# Nanobody mutations against a phage-related protein

Target, a phage-related protein: MNEGESMQVQMPKVTIKSDVAMRTVTTKQGTQMPIYSQRAELESEKMRMEIEVIVDGLQQGYSVGAVKFWDVVSDLVPGRFGIDLSRKKTLVDANVSGSSRSLPSPAPASSSKGS

Starting nanobody, numbered sequentially along the chain: EVQLVESGGGLVQPGGSLRLSCAASGFPINRYHMSWVRQAPGKGLEWIGRISNDGYTHYNPSLQSLVTISRDNSKNTLYLQMNSLRAEDTATYYCARLAYGPDYVFDYWGQGTTVTVSS

Predicted complex (target, then binder):
């Protein structure tokens, strides 16, 4: 068995299946707000299921048919009962799925003079 | 501890403009969807709009021509610019953080700042 093999190939695959659609949600506090999303298929070794991929707006979606990989670890957040997943999924291309050689970087130094 | 503190409310004449601020502490505002919500006297909560963690804005369609949401990440502060104010814009204005997780819930709110539009 090759070293490191199972770690790098375990990101769930996400295939975008629809254009961006808007729906109105009612928050627990009773307000209504728009949410934009695409249908997608999640595939891993143990499951294949339809999921919703939240996007920032009608023009911020992924191309239909795009194949992405979900960086689940980046989306772990504190929750009421331990660990939750962030509402927005961090999707990466296959070429970046192996970038685990480095620690997750903070936002790229695009802050230009964050020093 | 998470805190949200709104400011900038007050009395304004019809047709006037006002900018509200929301100072956040205990978390970076660019890691959450942040919303403005208002409540007019005797009415329910009305969602005004949001700025996503990535900086995209969305507004209640009935208000979008009157309001602009922005933020300054270096000051950890959210802003609501309101223009062409009318009496029906009299309300308490809150900033709110959308919780992570599968539910749509605002987990932290400010105390609110009151805007009164009157001659």
């Amino acid at each position: 068995m090759n070293e490191g093999e199972s770690m790098q190939v375990q990101m769930p695959k996400v295939t975008i299946k629809s254009d961006v659609a808007m729906r109105t949600v009612t928050t627990k506090q009773g307000t209504q707000m728009p949410i934009y999303s695409q249908r997608a298929e999640l595939e891993s070794e143990k499951m294949r299921m339809e999921i919703e991929v939240i996007v920032d707006g009608l023009q911020q979606g992924y191309s239909v048919g795009a194949v992405k990989f979900w960086d689940v670890v980046s989306d772990l957040v504190p929750g009421r009962f331990g660990i939750d997943l962030s509402r927005k999924k961090t999707l990466v291309d296959a070429n970046v799925s192996g970038s685990s050689r480095s620690l997750p970087s903070p936002a790229p130094a695009s802050s230009s003079k964050g020093s | 501890e998470v805190q949200l503190v709104e400011s900038g409310g007050g009395l304004v004449q019809p047709g006037g403009s006002l900018r509200l601020s929301c100072a956040a502490s205990g978390f970076p505002i660019n890691r959450y969807h942040m919303s403005w919500v208002r409540q007019a006297p005797g009415k329910g909560l009305e969602w005004i709009g949001r700025i996503s963690n990535d900086g995209y804005t969305h507004y209640n369609p009935s208000l979008q021509s009157l309001v602009t949401i922005s933020r300054d990440n270096s000051k950890n502060t959210l802003y609501l610019q309101m223009n062409s104010l009318r009496a029906e814009d009299t309300a308490t204005y809150y900033c709110a953080r959308l919780a992570y997780g599968p539910d749509y819930v605002f987990d932290y709110w400010g105390q609110g700042t009151t805007v009164t539009v009157s001659s």

All structures and outcomes here are computed predictions, plausible but untested by experiment.

## Step 1: F to L at position 106

F106, in the binder's CDR3, rests against target T27 and Q29, and its backbone hydrogen-bonds to Q29. With leucine, the design is predicted to bind much more weakly. No reliable bound arrangement emerges, but the broad aromatic ring may be needed to cover this patch.

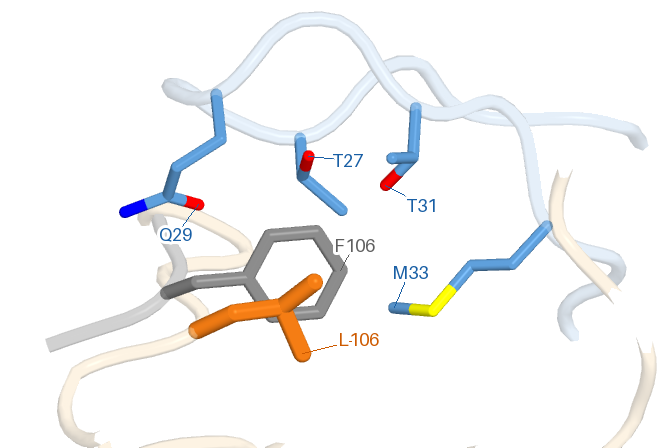
F (gray) to L (orange) at binder position 106, with target T27, Q29, T31 and M33 in blue. Only one of the repeated predictions is pictured each time, with dashes for its possible hydrogen bonds; only those that persist from model to model count as bonds in the text.

## Step 2: Y to L at position 104

Binder Y104 touches target V25, T27, M33, I35 and R87 and shares a backbone hydrogen bond with K28. Leucine is predicted to impair binding. Its placement is uncertain, though a smaller side chain probably cannot span this largely nonpolar surface.

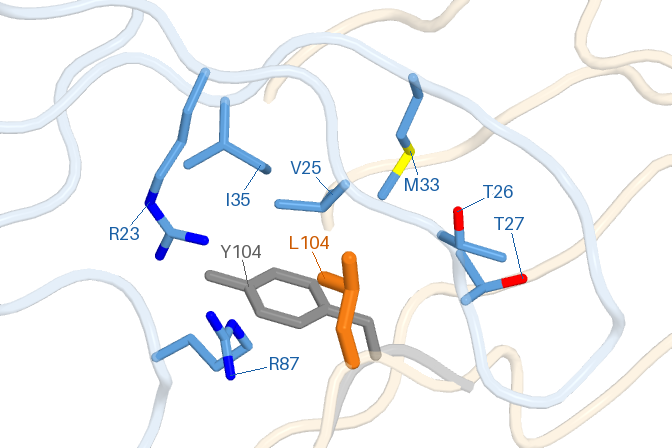
Y to L at position 104, with target V25, T27, M33, I35 and R87.

## Step 3: V to E at position 105

Binder V105 lies against target K28. Glutamate is predicted to improve binding, and this variant becomes the running best. E105 keeps the contact and adds a salt bridge to the lysine, so complementary charge is the likely benefit.

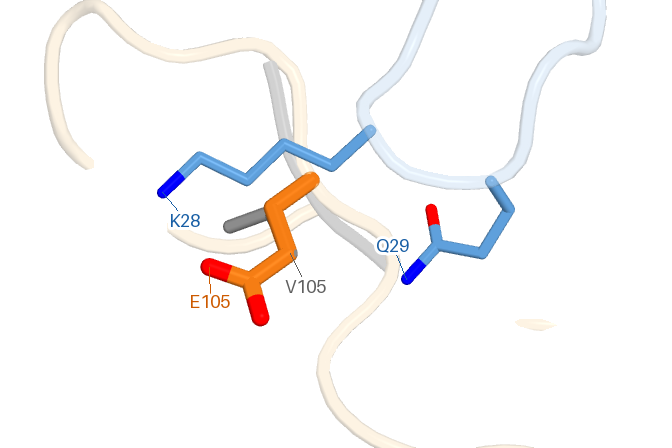
V to E at position 105, with target K28 and Q29.

## Step 4: S to H at position 52

S52, in the binder's CDR2, hydrogen-bonds to target D56. Histidine is predicted to be strongly deleterious. The variant has no dependable modelled position on the target; the ring may be too bulky for serine's place.

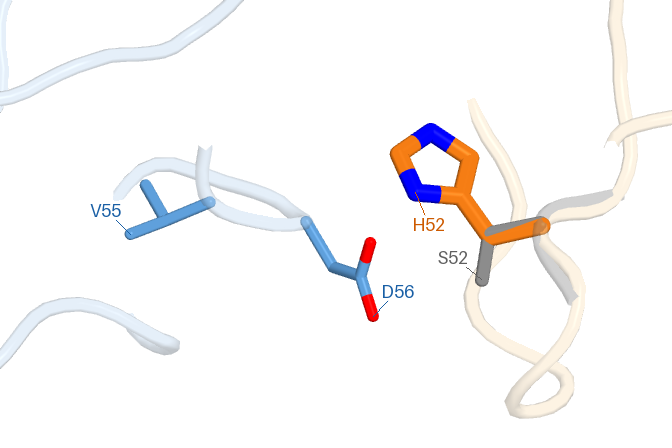
S to H at position 52, laid onto the earlier design's pose, with target V55 and D56.

## Step 5: D to N at position 103

In the running best, D103 touches target K28 and forms a salt bridge with it. The asparagine variant is predicted to bind worse. N103 instead hydrogen-bonds through its backbone to target R87, and binder S52 loses its bond to target D56. Removing the charge beside K28 probably contributes.

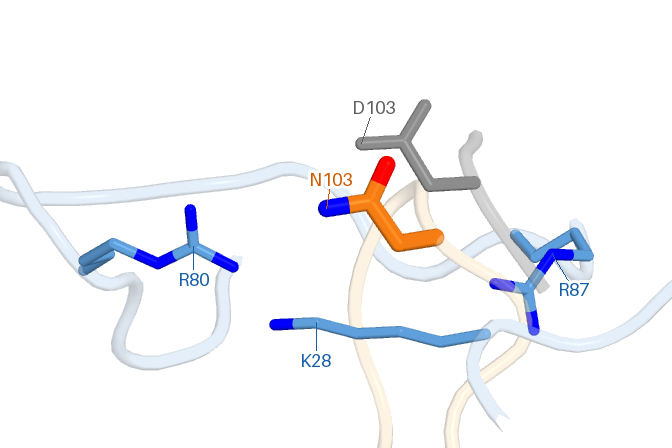
D to N at position 103, with target K28, R80 and R87.

## Step 6: H to N at position 58

H58, in CDR2, contacts target Y36 and D56 and hydrogen-bonds to the D56 backbone. Asparagine is predicted to be beneficial and is carried forward. N58 retains that bond and the Y36 contact but no longer presses against D56, suggesting that a smaller polar group fits more comfortably.

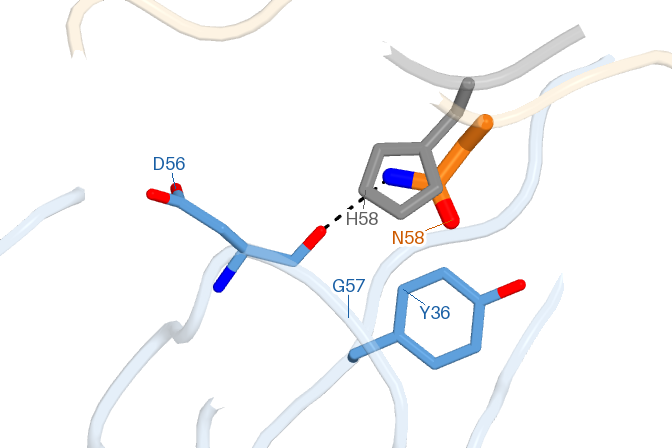
H to N at position 58, with target Y36, D56 and G57.

## Step 7: P to E at position 102

P102, in CDR3, sits against target D84. Glutamate is predicted to impair binding severely. E102 only grazes target R87, the binder shifts, and its N58 leaves target Y36. Losing proline's rigidity may unsettle the loop, with repulsion from D84 perhaps adding to the cost.

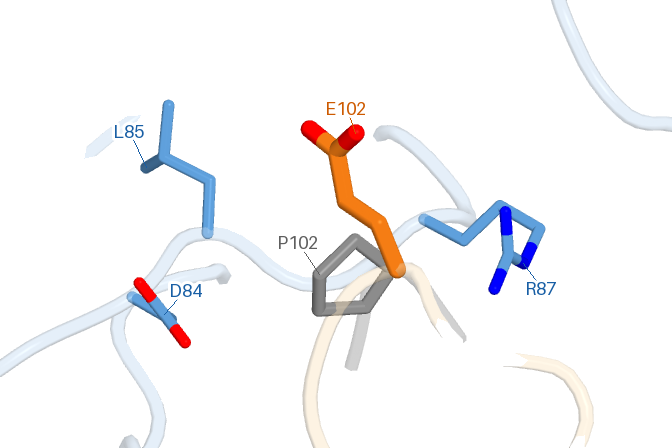
P to E at position 102, with target D84, L85 and R87.

## Step 8: P to Y at position 102

Tyrosine replaces the same proline beside target D84. This variant is predicted to bind more weakly. Y102 makes only glancing contact with target D84, L85 and R87. Since an uncharged replacement also falls short, proline's shape probably matters in itself.

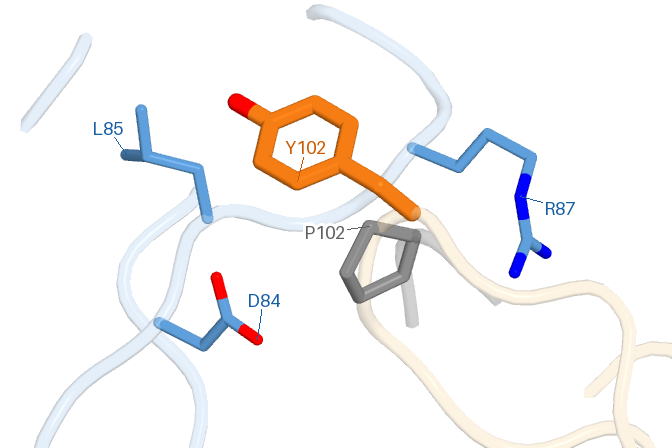
P to Y at position 102, with target D84, L85 and R87.

## Step 9: G to K at position 101

The backbone of binder G101 hydrogen-bonds to target R87. Lysine is predicted to be deleterious. That bond survives, and binder P102 gains a backbone bond to R87, so the contacts do not explain the result. A positive charge near the arginine may be unfavorable.

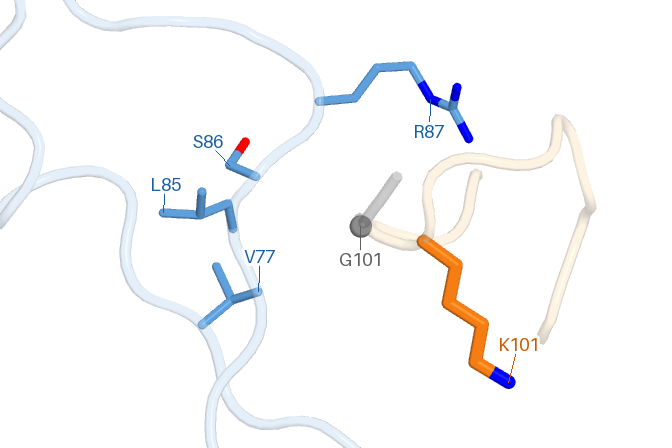
G to K at position 101, with target V77, L85, S86 and R87.

## Step 10: A to L at position 99

Binder A99 also hydrogen-bonds to target R87 through its backbone. With leucine, the design is predicted to bind more tightly and becomes the running best. L99 gives up that bond and takes over target V77 from binder Y100, which now touches target I54 and bonds backbone to backbone with R87. Binder H33 meets target K88. Better nonpolar contact seems to outweigh the loss of salt bridges from binder D54 and D103 to target K88 and K28, respectively.

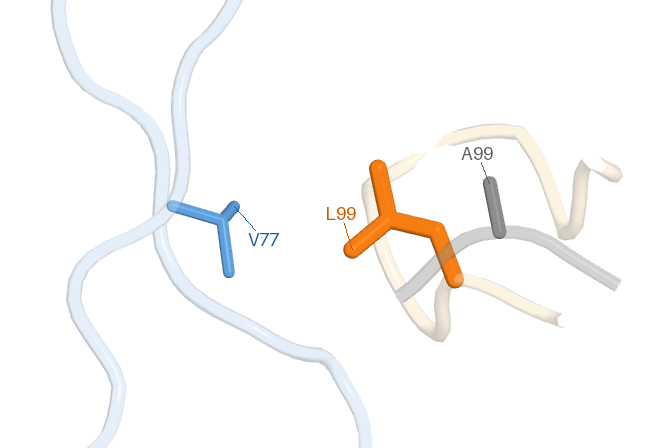
A to L at position 99, with target V77.

## Step 11: D to R at position 54

D54, in CDR2, sits near target D56, another negative charge. Arginine is predicted to improve binding and joins the running best. R54 forms a salt bridge with D56, probably turning repulsion into attraction.

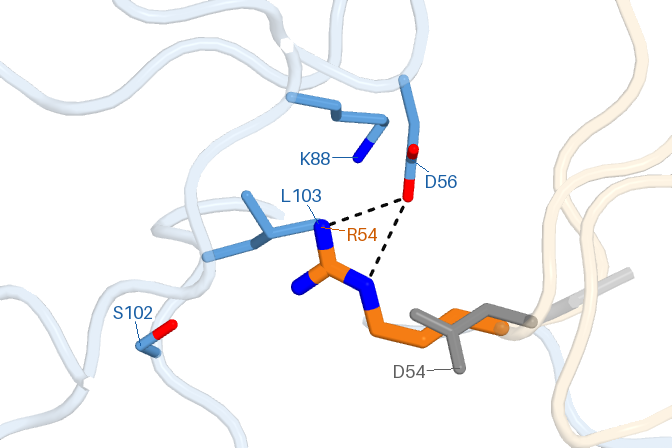
D to R at position 54, with target D56 and K88.

## Step 12: Y to E at position 100

Binder Y100 lies against target I54 and K88, its backbone bonded to that of R87. The glutamate variant is predicted to bind worse. E100 touches target V77 and makes a backbone bond to S86. Binder L99 and D103 gain backbone bonds to R87, but P102 loses its own, and H33 and L99 leave target K88 and V77. The ring likely holds this arrangement together.

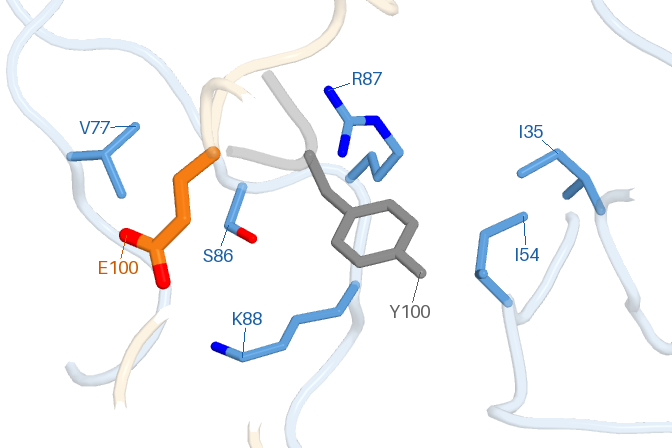
Y to E at position 100, with target I54, V77, S86, R87 and K88.

## Step 13: S to R at position 52

Binder S52 still hydrogen-bonds to target D56. With arginine, the design is predicted to bind far more weakly. R52 forms a salt bridge with D56 but approaches the positive target K88, and binder D103 loses hold of target K28. As with histidine, bulk may be the problem, here compounded by repulsion.

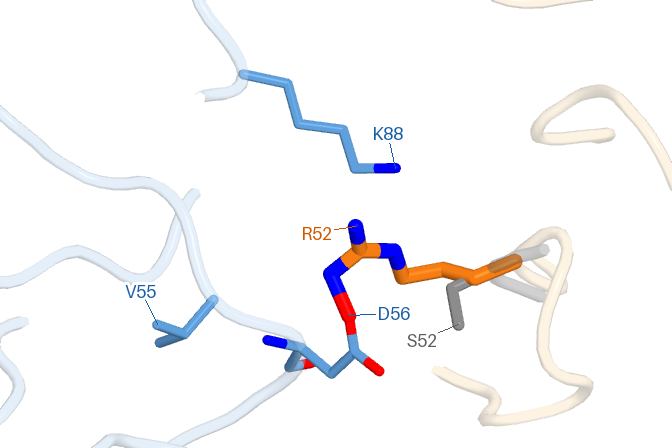
S to R at position 52, with target V55, D56 and K88.

## Step 14: R to Y at position 50

R50, in CDR2, hydrogen-bonds to the backbone of target P34. Tyrosine is predicted to be highly deleterious. Y50 bonds to the target D56 backbone instead. Despite gains elsewhere, binder L99 and D103 separate from target V77 and K28. Arginine's reach toward P34 may help seat the whole interface.

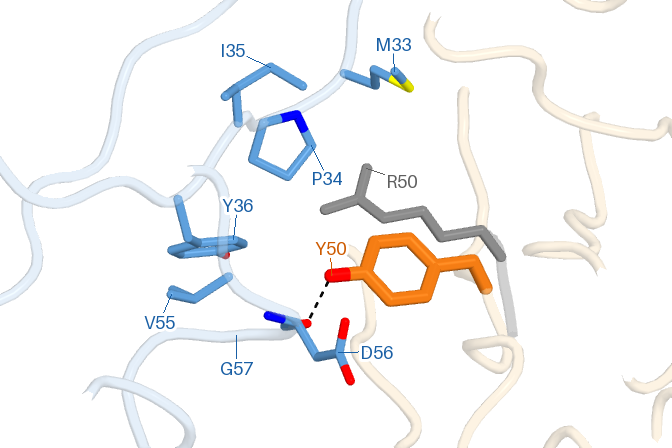
R to Y at position 50, with target P34, Y36 and D56.

## Step 15: Y to N at position 59

Binder Y59 only brushes target P34. Asparagine is predicted to be neutral, and the running best keeps tyrosine. N59 makes no lasting contact with the target, so this position probably contributes little.

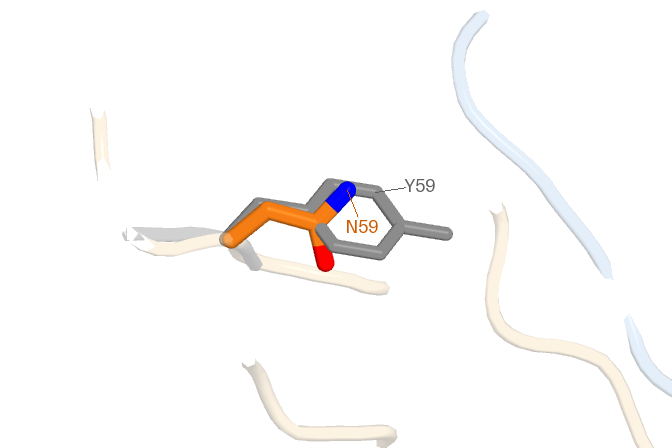
Y to N at position 59, with no target residue near enough to draw.

## Step 16: F to P at position 106

Binder F106 still covers target T27 and Q29, with a backbone bond to Q29. Proline is predicted to impair binding greatly. P106 touches both residues but loses the bond, and the binder shifts, parting from target I54, V77 and K88 at Y100, L99 and H33 on its own side. Proline lacks a backbone NH, yet leucine has one and also fares poorly, so the aromatic ring likely matters too.

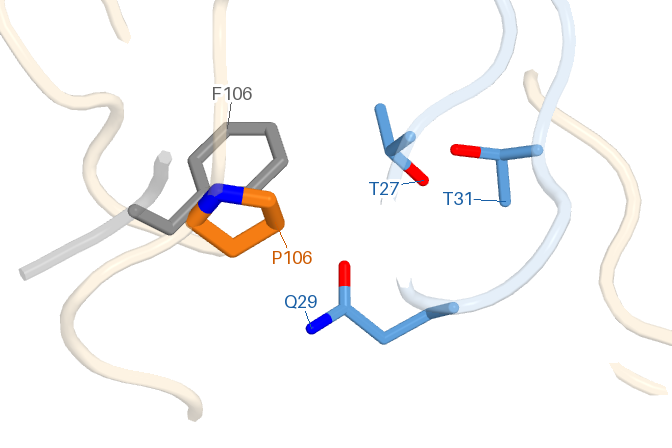
F to P at position 106, with target T27, Q29 and T31.

## Step 17: Y to V at position 100

Valine replaces binder Y100, which contacts target I54, R87 and K88. The variant is predicted to bind much worse. V100 makes only a backbone bond to target S86, binder G101 takes over the R87 bond, and binder H33 and L99 again lose their partners. A short hydrophobic side chain apparently cannot stand in for the ring.

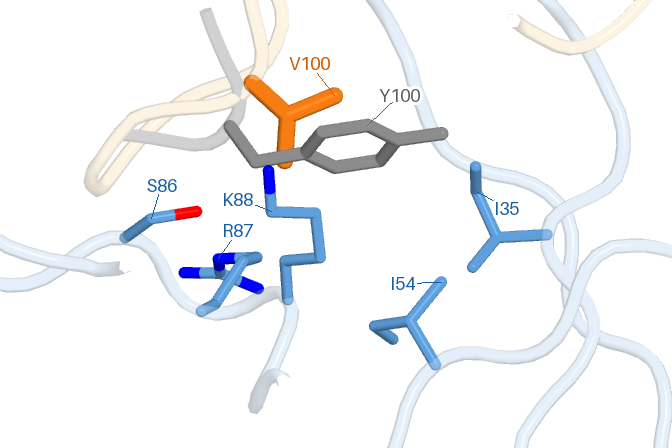
Y to V at position 100, with target I54, S86, R87 and K88.

## The final design

The overall best carries four mutations: V to E at position 105, H to N at 58, A to L at 99 and D to R at 54. It is predicted to bind much more tightly than the start, with a confidently modelled interface.

Final sequence: EVQLVESGGGLVQPGGSLRLSCAASGFPINRYHMSWVRQAPGKGLEWIGRISNRGYTNYNPSLQSLVTISRDNSKNTLYLQMNSLRAEDTATYYCARLLYGPDYEFDYWGQGTTVTVSS

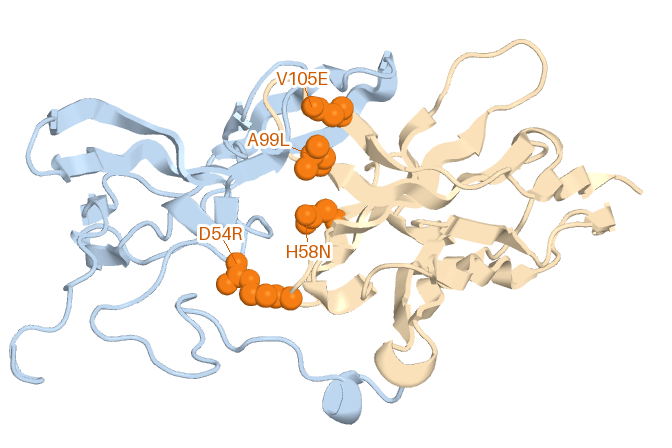
The whole final complex, with the target pale blue, the binder pale orange and side chains that differ from the start as orange spheres.

## What this target wants from a binder

In CDR3, the predictions favor aromatic side chains: Y100 against target I54 and K88, Y104 across the target's V25, M33 and I35 patch, and F106 over target T27 and Q29. They also favor leucine at 99 to reach target V77, glycine and proline at 101 and 102, and acidic residues at 103 and 105 beside target K28.

In CDR2, they favor compact hydrogen-bonding residues at 52 and 58 and a positive charge at 54, all around target D56, with R50 reaching the backbone of target P34.

They disfavor replacing those CDR3 aromatics, the glycine-proline pair or R50, placing an acid at 54, and enlarging S52, even when doing so adds a salt bridge.